Replacements in a helical minibinder against a Myxococcaceae peroxiredoxin

The starting design was a 63-residue minibinder that laid two helices against a peroxiredoxin family protein from Myxococcaceae. All structures and binding outcomes here were computed, not measured.

Target sequence: MNTAVDPQSGAPRPIAVPGRPTLVTFLRGTWCPACRAFLERVKPVFAEARARDIDVAGVVCQGRHWVASWLAVNPLPFPLLADEDRAVAKAWGVFRLLGLDGINIARPATFLIGEDGVVRWAHVGSHLLDRPDNEAILGALKLVDGQRGAFGASSTGTES

Starting design: QTLLEAFEEILDETIKDINHIESKLENEPLSGDERRFYEDHLAYFKIMAEITSMIIKILKALQ

Co-folded model of the target and the binder:
């Protein structure tokens, strides 16, 4: 399953698009202070991923109305998609029926999906505070570009 | 997964988070904001561990 709901439009949206690498992070919930702290901490790293032509998306197991209302007050520089039926979280192996302070939620998890749709790197949290640090995420970005040389991977030409 | 198993998993994870925080507070230099974040979460997780432990005891008694 690779489709969640754009909370603003209500339209289905792919999480990872073929031909483009994607960095995906699952939140336990928009109400979770540790998730909010993580989103703030990773902003510069996620911006670096986008500068390297790596798409970035958040996914949360909540209704689109609640996600949209939260985003109206807490805007993010990348999409946060609603996994309303939890189909994405289940397919990616991060769903849990009962968590510490939530029901039908995702584990804290971060995935790097290659342009071919293959998981190149993943961090699935074993407990609530178990999230990758910024250096681990930055290191992972090299798995889609850093080994192939500058000209083959992308001119992303952010220089141009 | 039974309800008892779910709460036992939650307790185990909560204890891991408590240990994570206690290690941070004891062994690392933290800013004032970082220390407050961890202290608040430590208090929260300790309360939740107590509640979860009580739920587990009740569930075991019902079996």
């Amino acid at each position: 399953m690779n489709t969640a709901v754009d909370p603003q439009s209500g339209a289905p949206r792919p999480i990872a698009v073929p031909g483009r690498p994607t960095l995906v992070t699952f939140l336990r919930g928009t109400w979770c202070p540790a998730c909010r702290a993580f989103l703030e901490r990773v902003k510069p790293v996620f911006a670096e991923a986008r500068a390297r032509d790596i798409d970035v998306a958040g996914v949360v197991c909540q209704g689109r109305h609640w996600v949209a209302s939260w985003l109206a007050v807490n805007p993010l520089p990348f999409p946060l998609l609603a996994d309303e039926d939890r189909a994405v979280a289940k397919a990616w192996g991060v769903f849990r029926l009962l968590g510490l302070d939530g029901i039908n939620i995702a584990r804290p998890a971060t995935f790097l999906i290659g342009e071919d749709g293959v998981v190149r790197w993943a961090h699935v949290g074993s407990h609530l505070l178990d999230r990758p640090d910024n250096e681990a995420i930055l290191g992972a970005l090299k798995l889609v570009d850093g080994q192939r040389g500058a000209f083959g991977a992308s001119s992303t030409g952010t220089e141009s | 997964q039974t309800l008892l198993e779910a709460f036992e998993e939650i307790l185990d994870e909560t204890i891991k988070d408590i240990n994570h925080i206690e290690s941070k507070l004891e062994n690392e230099p933290l800013s004032g904001d970082e220390r407050r974040f961890y202290e608040d979460h430590l208090a929260y997780f300790k309360i939740m561990a107590e509640i979860t432990s009580m739920i587990i005891k009740i569930l075991k008694a019902l079996q």

The binder sat mostly on target loops. On helix 1, F7 rested against the target's L98, and I10 against its L98, G99 and L100. E9 formed a salt bridge with target R107, and E13 with both R96 and R107. D17 hydrogen-bonded to target H127 and the backbone of L128 and L129. Binder E13, K16 and H20 also lay against that histidine, and I21 met target L129.

On helix 2, Y44, F45 and M48 gathered around target L100. Y44 also hydrogen-bonded to target D101, F45 reached target L128 and L129, and F37 covered the target's helical A34 and A37. Each candidate was made from, and compared with, the best design so far, called the working design.

1. With K16Q+H41K, the binder was predicted to hold the target far less firmly. K16 had leaned on target H127, while H41, on helix 2, had only grazed target P33 and A34. The candidate could not be placed reliably, and these modest contacts did not explain so large a loss.

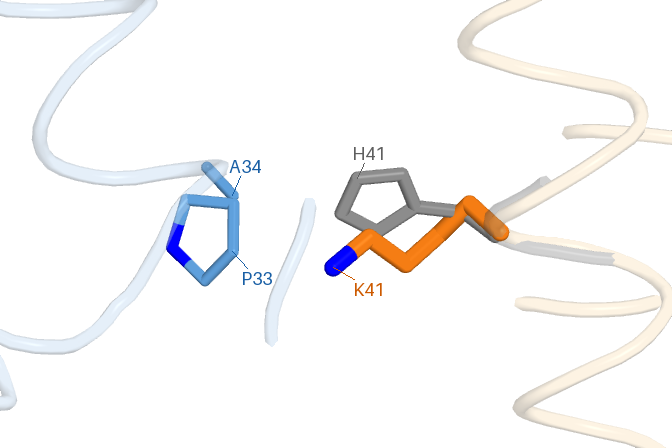
H41K, overlaid on the earlier design's pose near target P33 and A34, with the old side chain gray, the new one orange and target residues blue. In every panel, a dashed line is a polar contact in that particular model; the text counts only contacts that most of the models share.

2. The E9D+D17F candidate was expected to bind much more weakly than the working design. Its position on the target was uncertain. Aspartate shortened the reach toward target R107, and phenylalanine could not accept D17's hydrogen bonds from target H127 and the neighboring backbone. Either might have loosened helix 1.

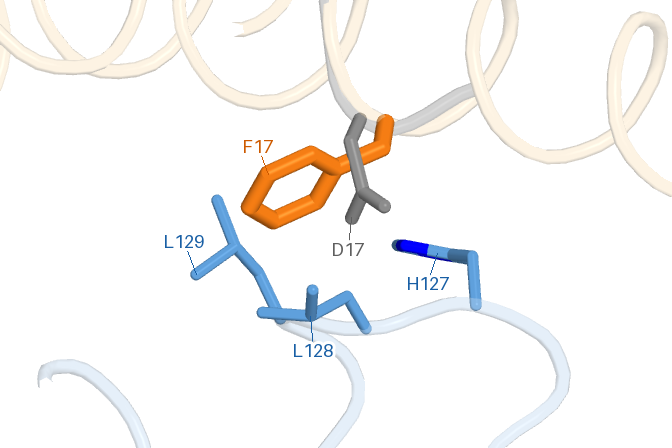
D17F, overlaid on the earlier design's pose beside target H127, L128 and L129.

3. E13N+H41L, when placed in the working design, shifted predicted binding sharply for the worse. No dependable arrangement emerged. The short, neutral asparagine could not reproduce E13's salt bridges to target R96 and R107, a plausible cause, although the leucine near target P33 and A34 could also have contributed.

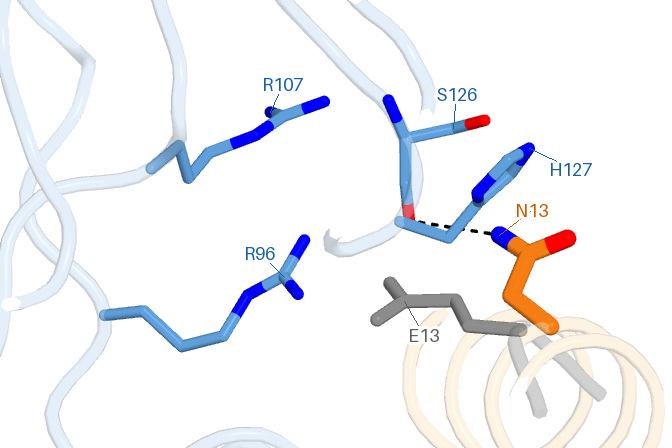
E13N with target R96, R107, S126 and H127.

4. For F7R+F45V, modelled binding got much worse, and the binder found no convincing seat. Arginine brought charge to a position that had covered target L98, and valine was probably too small to span target L100, L128 and L129 as F45 had.

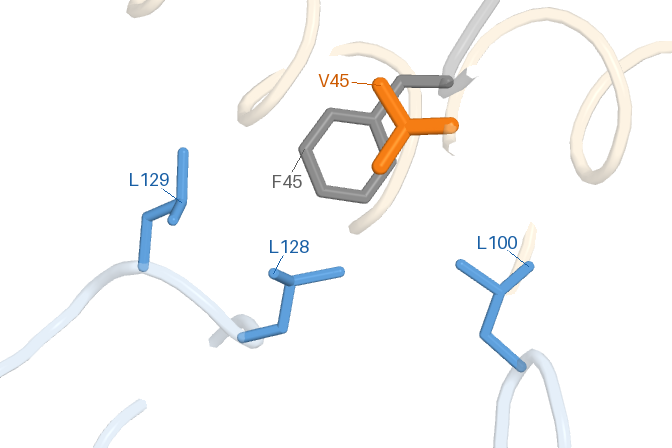
F45V with target L100, L128 and L129.

5. With I10K+F37M+M48K, the computed hold on the target was far weaker. The placement was unreliable. I10 and M48 had both met target L100, so two lysines would have crowded charge around an exposed leucine. Methionine also removed the ring over target A34 and A37.

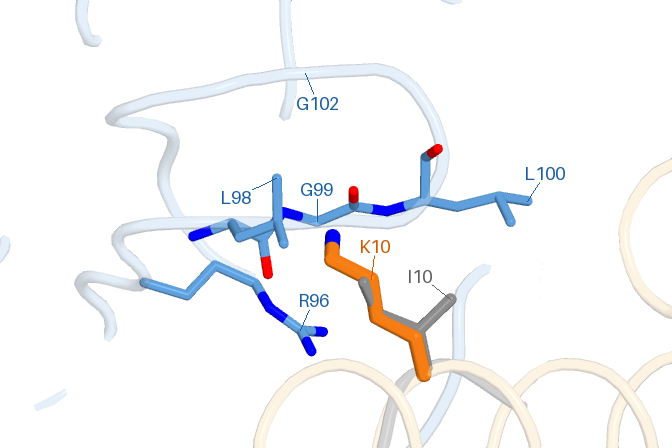
I10K, overlaid on the earlier design's pose among target R96, L98, G99, L100 and G102.

6. The A6Q+E28P+T52I candidate was predicted to bind more strongly and became the working design. On helix 1, the longer Q6 lay against target L98, which alanine had only brushed. P28 made no lasting target contact but may have stiffened the binder's loop, and I52, on helix 2, skimmed target L100 as threonine had. Their shares of the gain could not be separated.

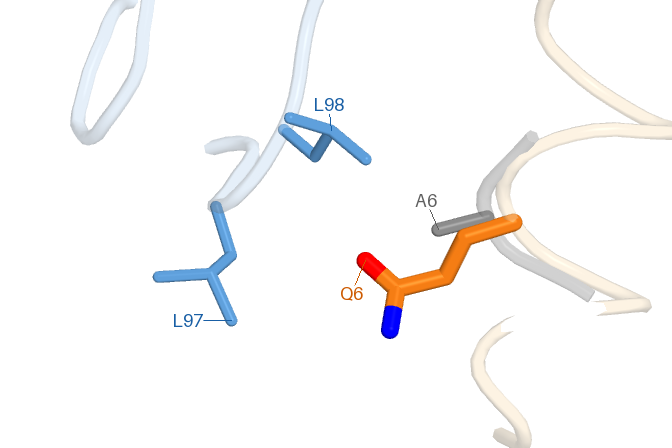
A6Q beside target L97 and L98.

7. F7L+I10S+E13D moved predicted binding strongly in the unfavorable direction, leaving no trustworthy model of the complex. All three shrank contacting side chains on helix 1. Leucine and serine offered less nonpolar surface to the target's L98 to L100 stretch, and aspartate kept the charge but may have fallen short of target R96 and R107.

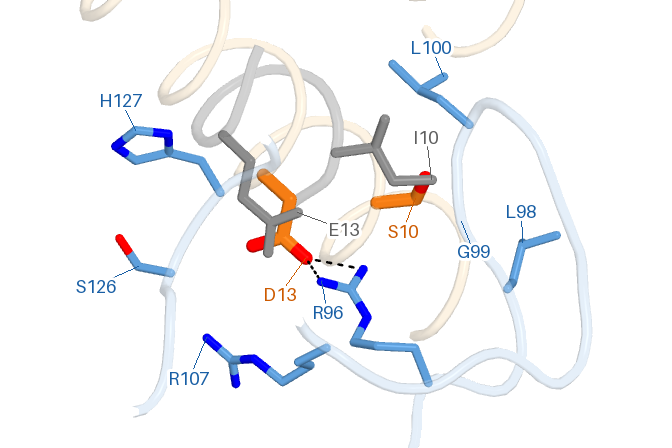
E13D and I10S with target R96, L98, G99, L100, R107, S126 and H127.

8. When it came to D17R+F37L+I52L, computed binding fell steeply. The binder could not be confidently positioned. Arginine put a long hydrogen-bond donor where D17 had accepted bonds from the target's L128 and L129 backbone. That looked more disruptive than the leucines near target A34, A37 and L100, though it was not tested alone.

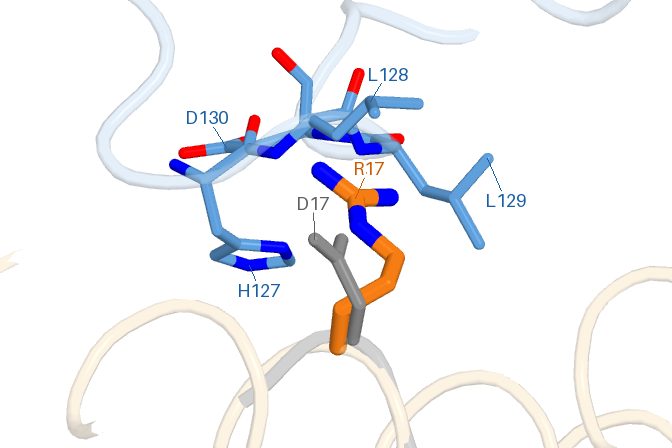
D17R, overlaid on the earlier design's pose near target H127, L128, L129 and D130.

9. With E9N+E13D, the binder was expected to grip the target far less firmly, and its docking was unresolved. Both glutamates had paired with target R107, and E13 also with R96. Neutralizing one and shortening the other presumably undermined this charged cluster.

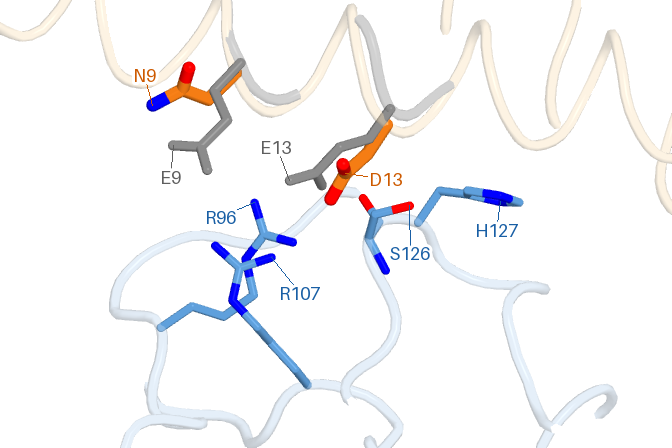
E13D and E9N, overlaid on the earlier design's pose with target R96, R107, S126 and H127.

10. The I10N+H20Y candidate showed weaker predicted binding than the working design. N10 hydrogen-bonded to target R96 but gave up isoleucine's contacts with L98, G99 and L100. Y20 met target H127 and L129, as H20 did in the working design, and E13 gained a contact with target S126. The new polar bond apparently did not repay the lost nonpolar cover.

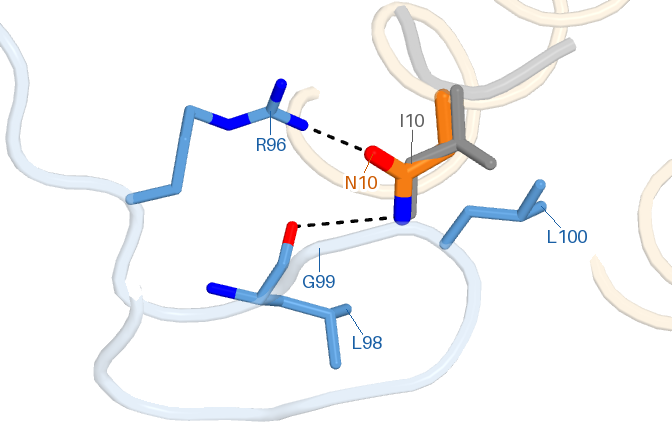
I10N with target R96, L98, G99 and L100.

11. F7M+D17E+F37S, placed in the working design, lowered modelled binding greatly. No credible binding geometry remained. Rings were removed from target L98 and from target A34 and A37. Glutamate preserved D17's charge, but its extra length may have misaligned the hydrogen bonds to the target's H127 to L129 loop.

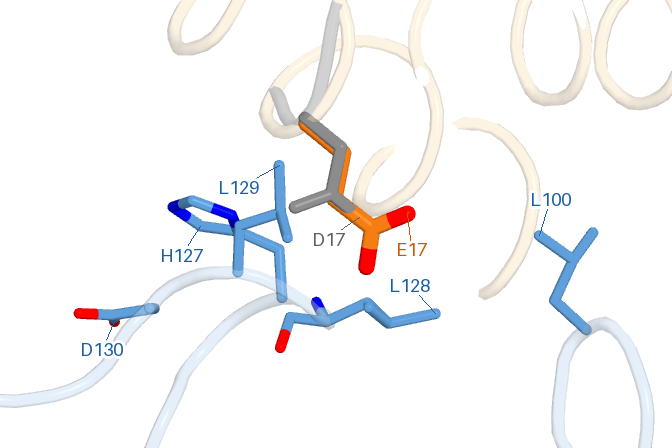
D17E, overlaid on the earlier design's pose near target L100, H127, L128, L129 and D130.

12. For K16A+Y44F, predicted binding got worse. A16 still touched target H127 and F44 still lay on target L100, but binder H20 lost its contact with H127. Thinner cover of that histidine may have mattered. Phenylalanine also lacked a hydroxyl for target D101, although Y44 was not making that bond in this working design.

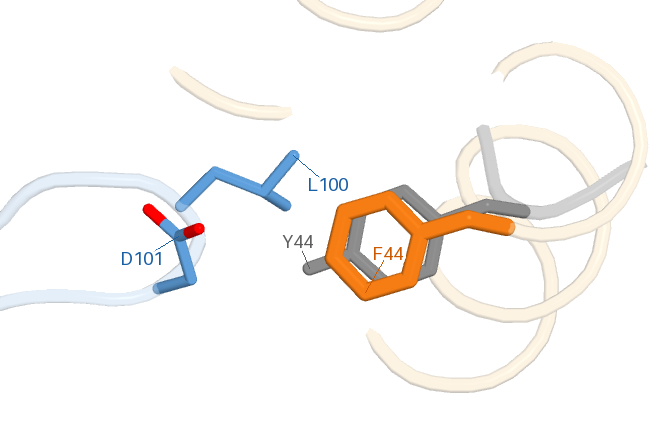
Y44F beside target L100 and D101.

13. With I10V+Y44W, the modelled binder held the target less firmly. V10 kept the contacts with target L98, G99 and L100, and W44 lay against both L100 and D101. The contacts did not explain the decline, though a smaller side chain and a bulkier ring could each have fitted less snugly.

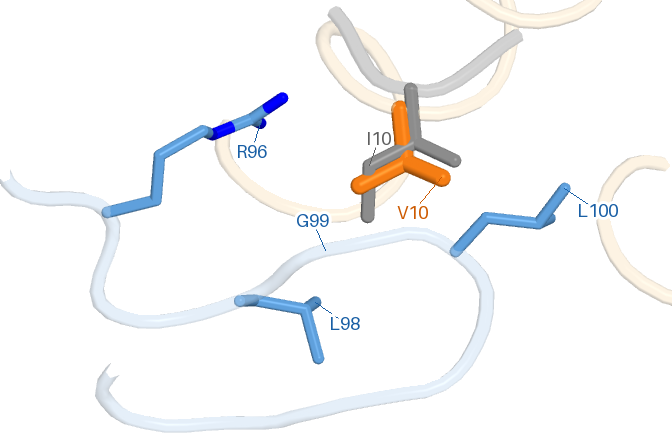
I10V with target R96, L98, G99 and L100.

14. The H20Y+I52Y candidate was expected to bind more strongly, and both replacements were carried forward. Y20 kept the contacts with target H127 and L129, using a larger ring. Y52 settled against target L100 and hydrogen-bonded to its backbone, where isoleucine had scarcely reached, while F7 lost contact with target L98. Either tyrosine could have helped, and the result suggested that I10N had driven the loss in candidate 10.

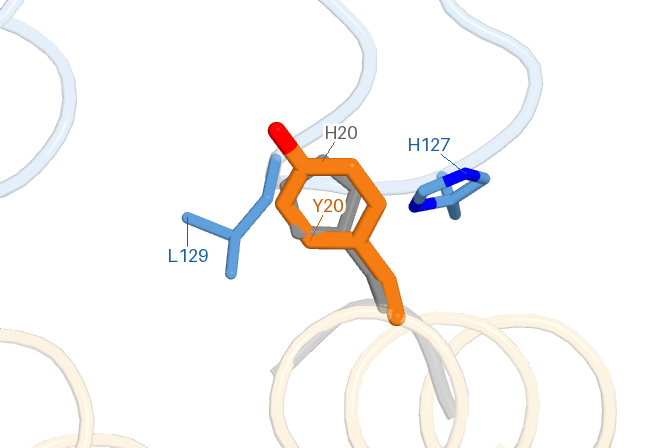
H20Y beside target H127 and L129.

15. I21S+Y52I+S53T shifted predicted binding favorably, giving a new working design. S21 only grazed target L129, I52 surrendered the tyrosine's hold on target L100, and position 53 on helix 2 stayed clear of the target. Elsewhere, F37 gained target L129, and F7 regained target L98 as Q6 let it go. The gain may have come from this resettling of the rings, and the backbone bond from Y52 was evidently dispensable.

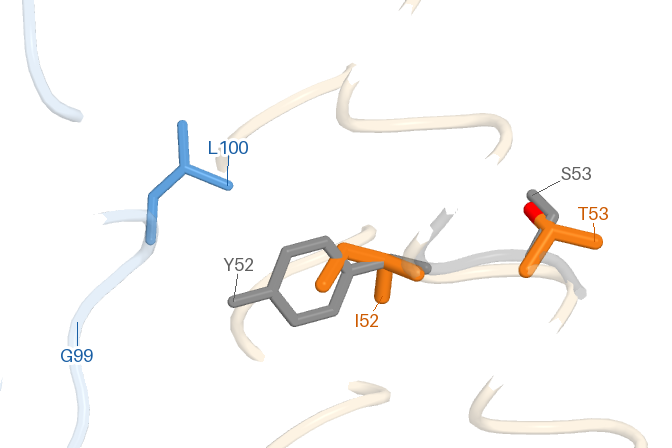
Y52I and S53T with target G99 and L100.

16. As for S21I+Y38L+T53D, computed binding declined. I21 again pressed against target L129, but F37 lost that contact, and L38 on helix 2 dropped tyrosine's faint touch on the same residue. D53 made no persistent target contact. Together with candidate 15, this hinted that a small residue 21 let F37 reach the leucine, though neither candidate isolated the effect.

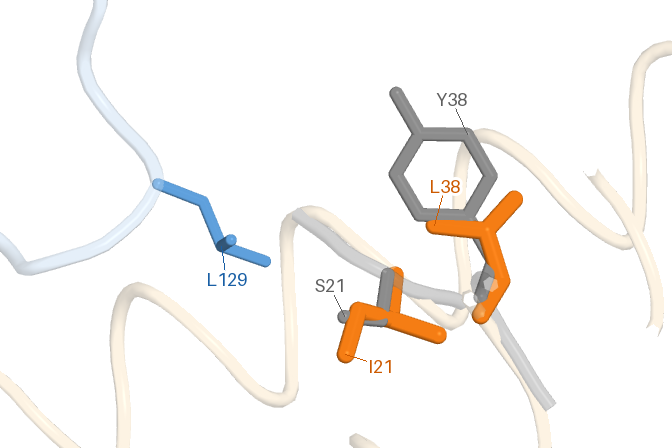
S21I and Y38L near target L129.

17. With K16R+Y20N+Y44F, the predicted hold on the target was far weaker, and no reliable placement was found. Arginine changed the side chain lying on target H127, and asparagine removed the ring covering H127 and L129. Phenylalanine could not form the hydrogen bond to target D101 that Y44 made in this working design. These losses may have compounded.

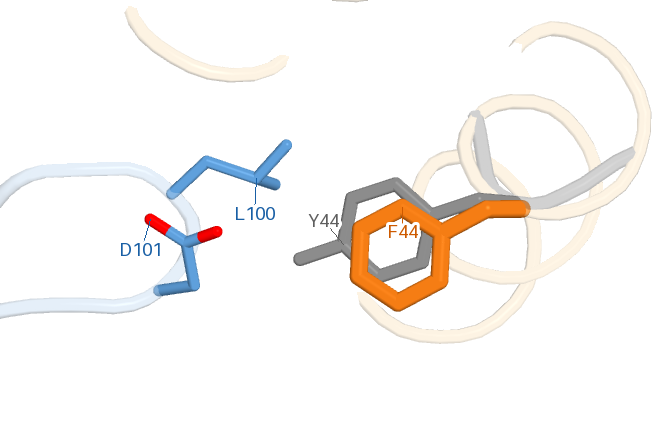
Y44F, overlaid on the earlier design's pose beside target L100 and D101.

18. The L3I+F7I+I10A candidate was predicted to bind more weakly. On helix 1, I3 moved against target L98, but I7 hardly reached it, and A10 only brushed target R96, G99 and L100. Binder Q6, E13 and T14 picked up target L98, S126 and L100 respectively, while Y44 lost L100. These scattered gains seemingly could not replace the bulk of F7 and I10.

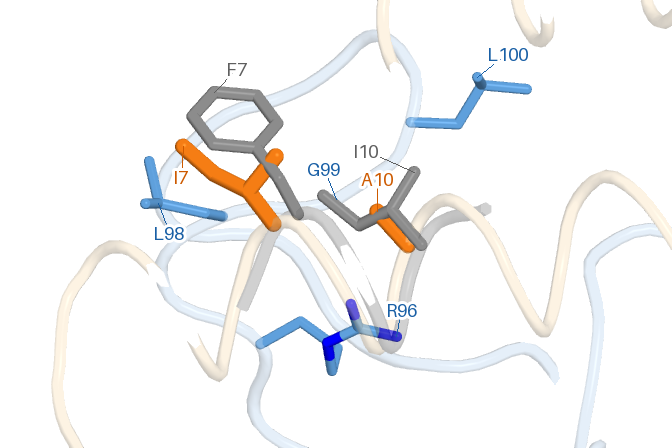
I10A and F7I with target R96, L98, G99 and L100.

The best design overall was candidate 15, which differed from the start by A6Q+H20Y+I21S+E28P+T52I+S53T. It had a confidently modelled interface and was predicted to bind far better than the starting design.

Final design: QTLLEQFEEILDETIKDINYSESKLENPPLSGDERRFYEDHLAYFKIMAEIITMIIKILKALQ

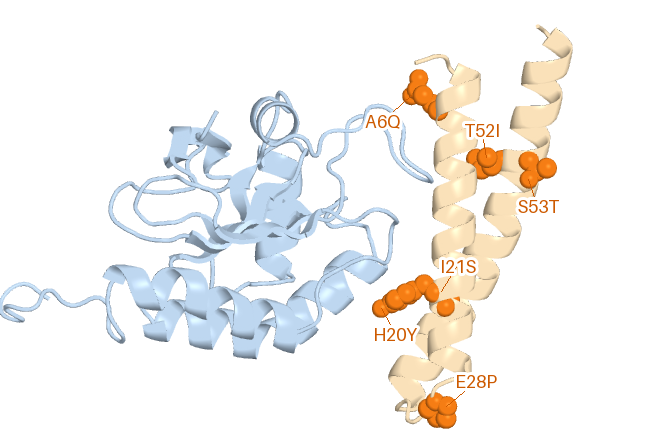
The whole final complex, with the target pale blue, the binder pale orange and side chains that differ from the start as orange spheres.

For this target, the predictions favored a polar core on helix 1 flanked by nonpolar cover, although replacements always came in groups and individual roles remained inferences. The core used glutamates at binder positions 9 and 13 for target R107 and R96, and aspartate at 17 for target H127 and the L128 and L129 backbone. Every candidate that altered these acids fared far worse, even when the charge was kept.

Around the core, the predictions favored large side chains on the target's leucines: binder F7 on L98, I10 across L98 to L100, and Y44, F45 and M48 around L100, with the Y44 hydroxyl available to target D101. Binder K16 and a ring at 20 covered target H127, while F37 spanned target A34, A37 and L129. Gains came from candidates that changed the rim and left these anchors in place, and an added contact alone did not ensure one. The changes to avoid were resizing or neutralizing the three acids, shrinking the nonpolar anchors, and placing charge against target L98 or L100.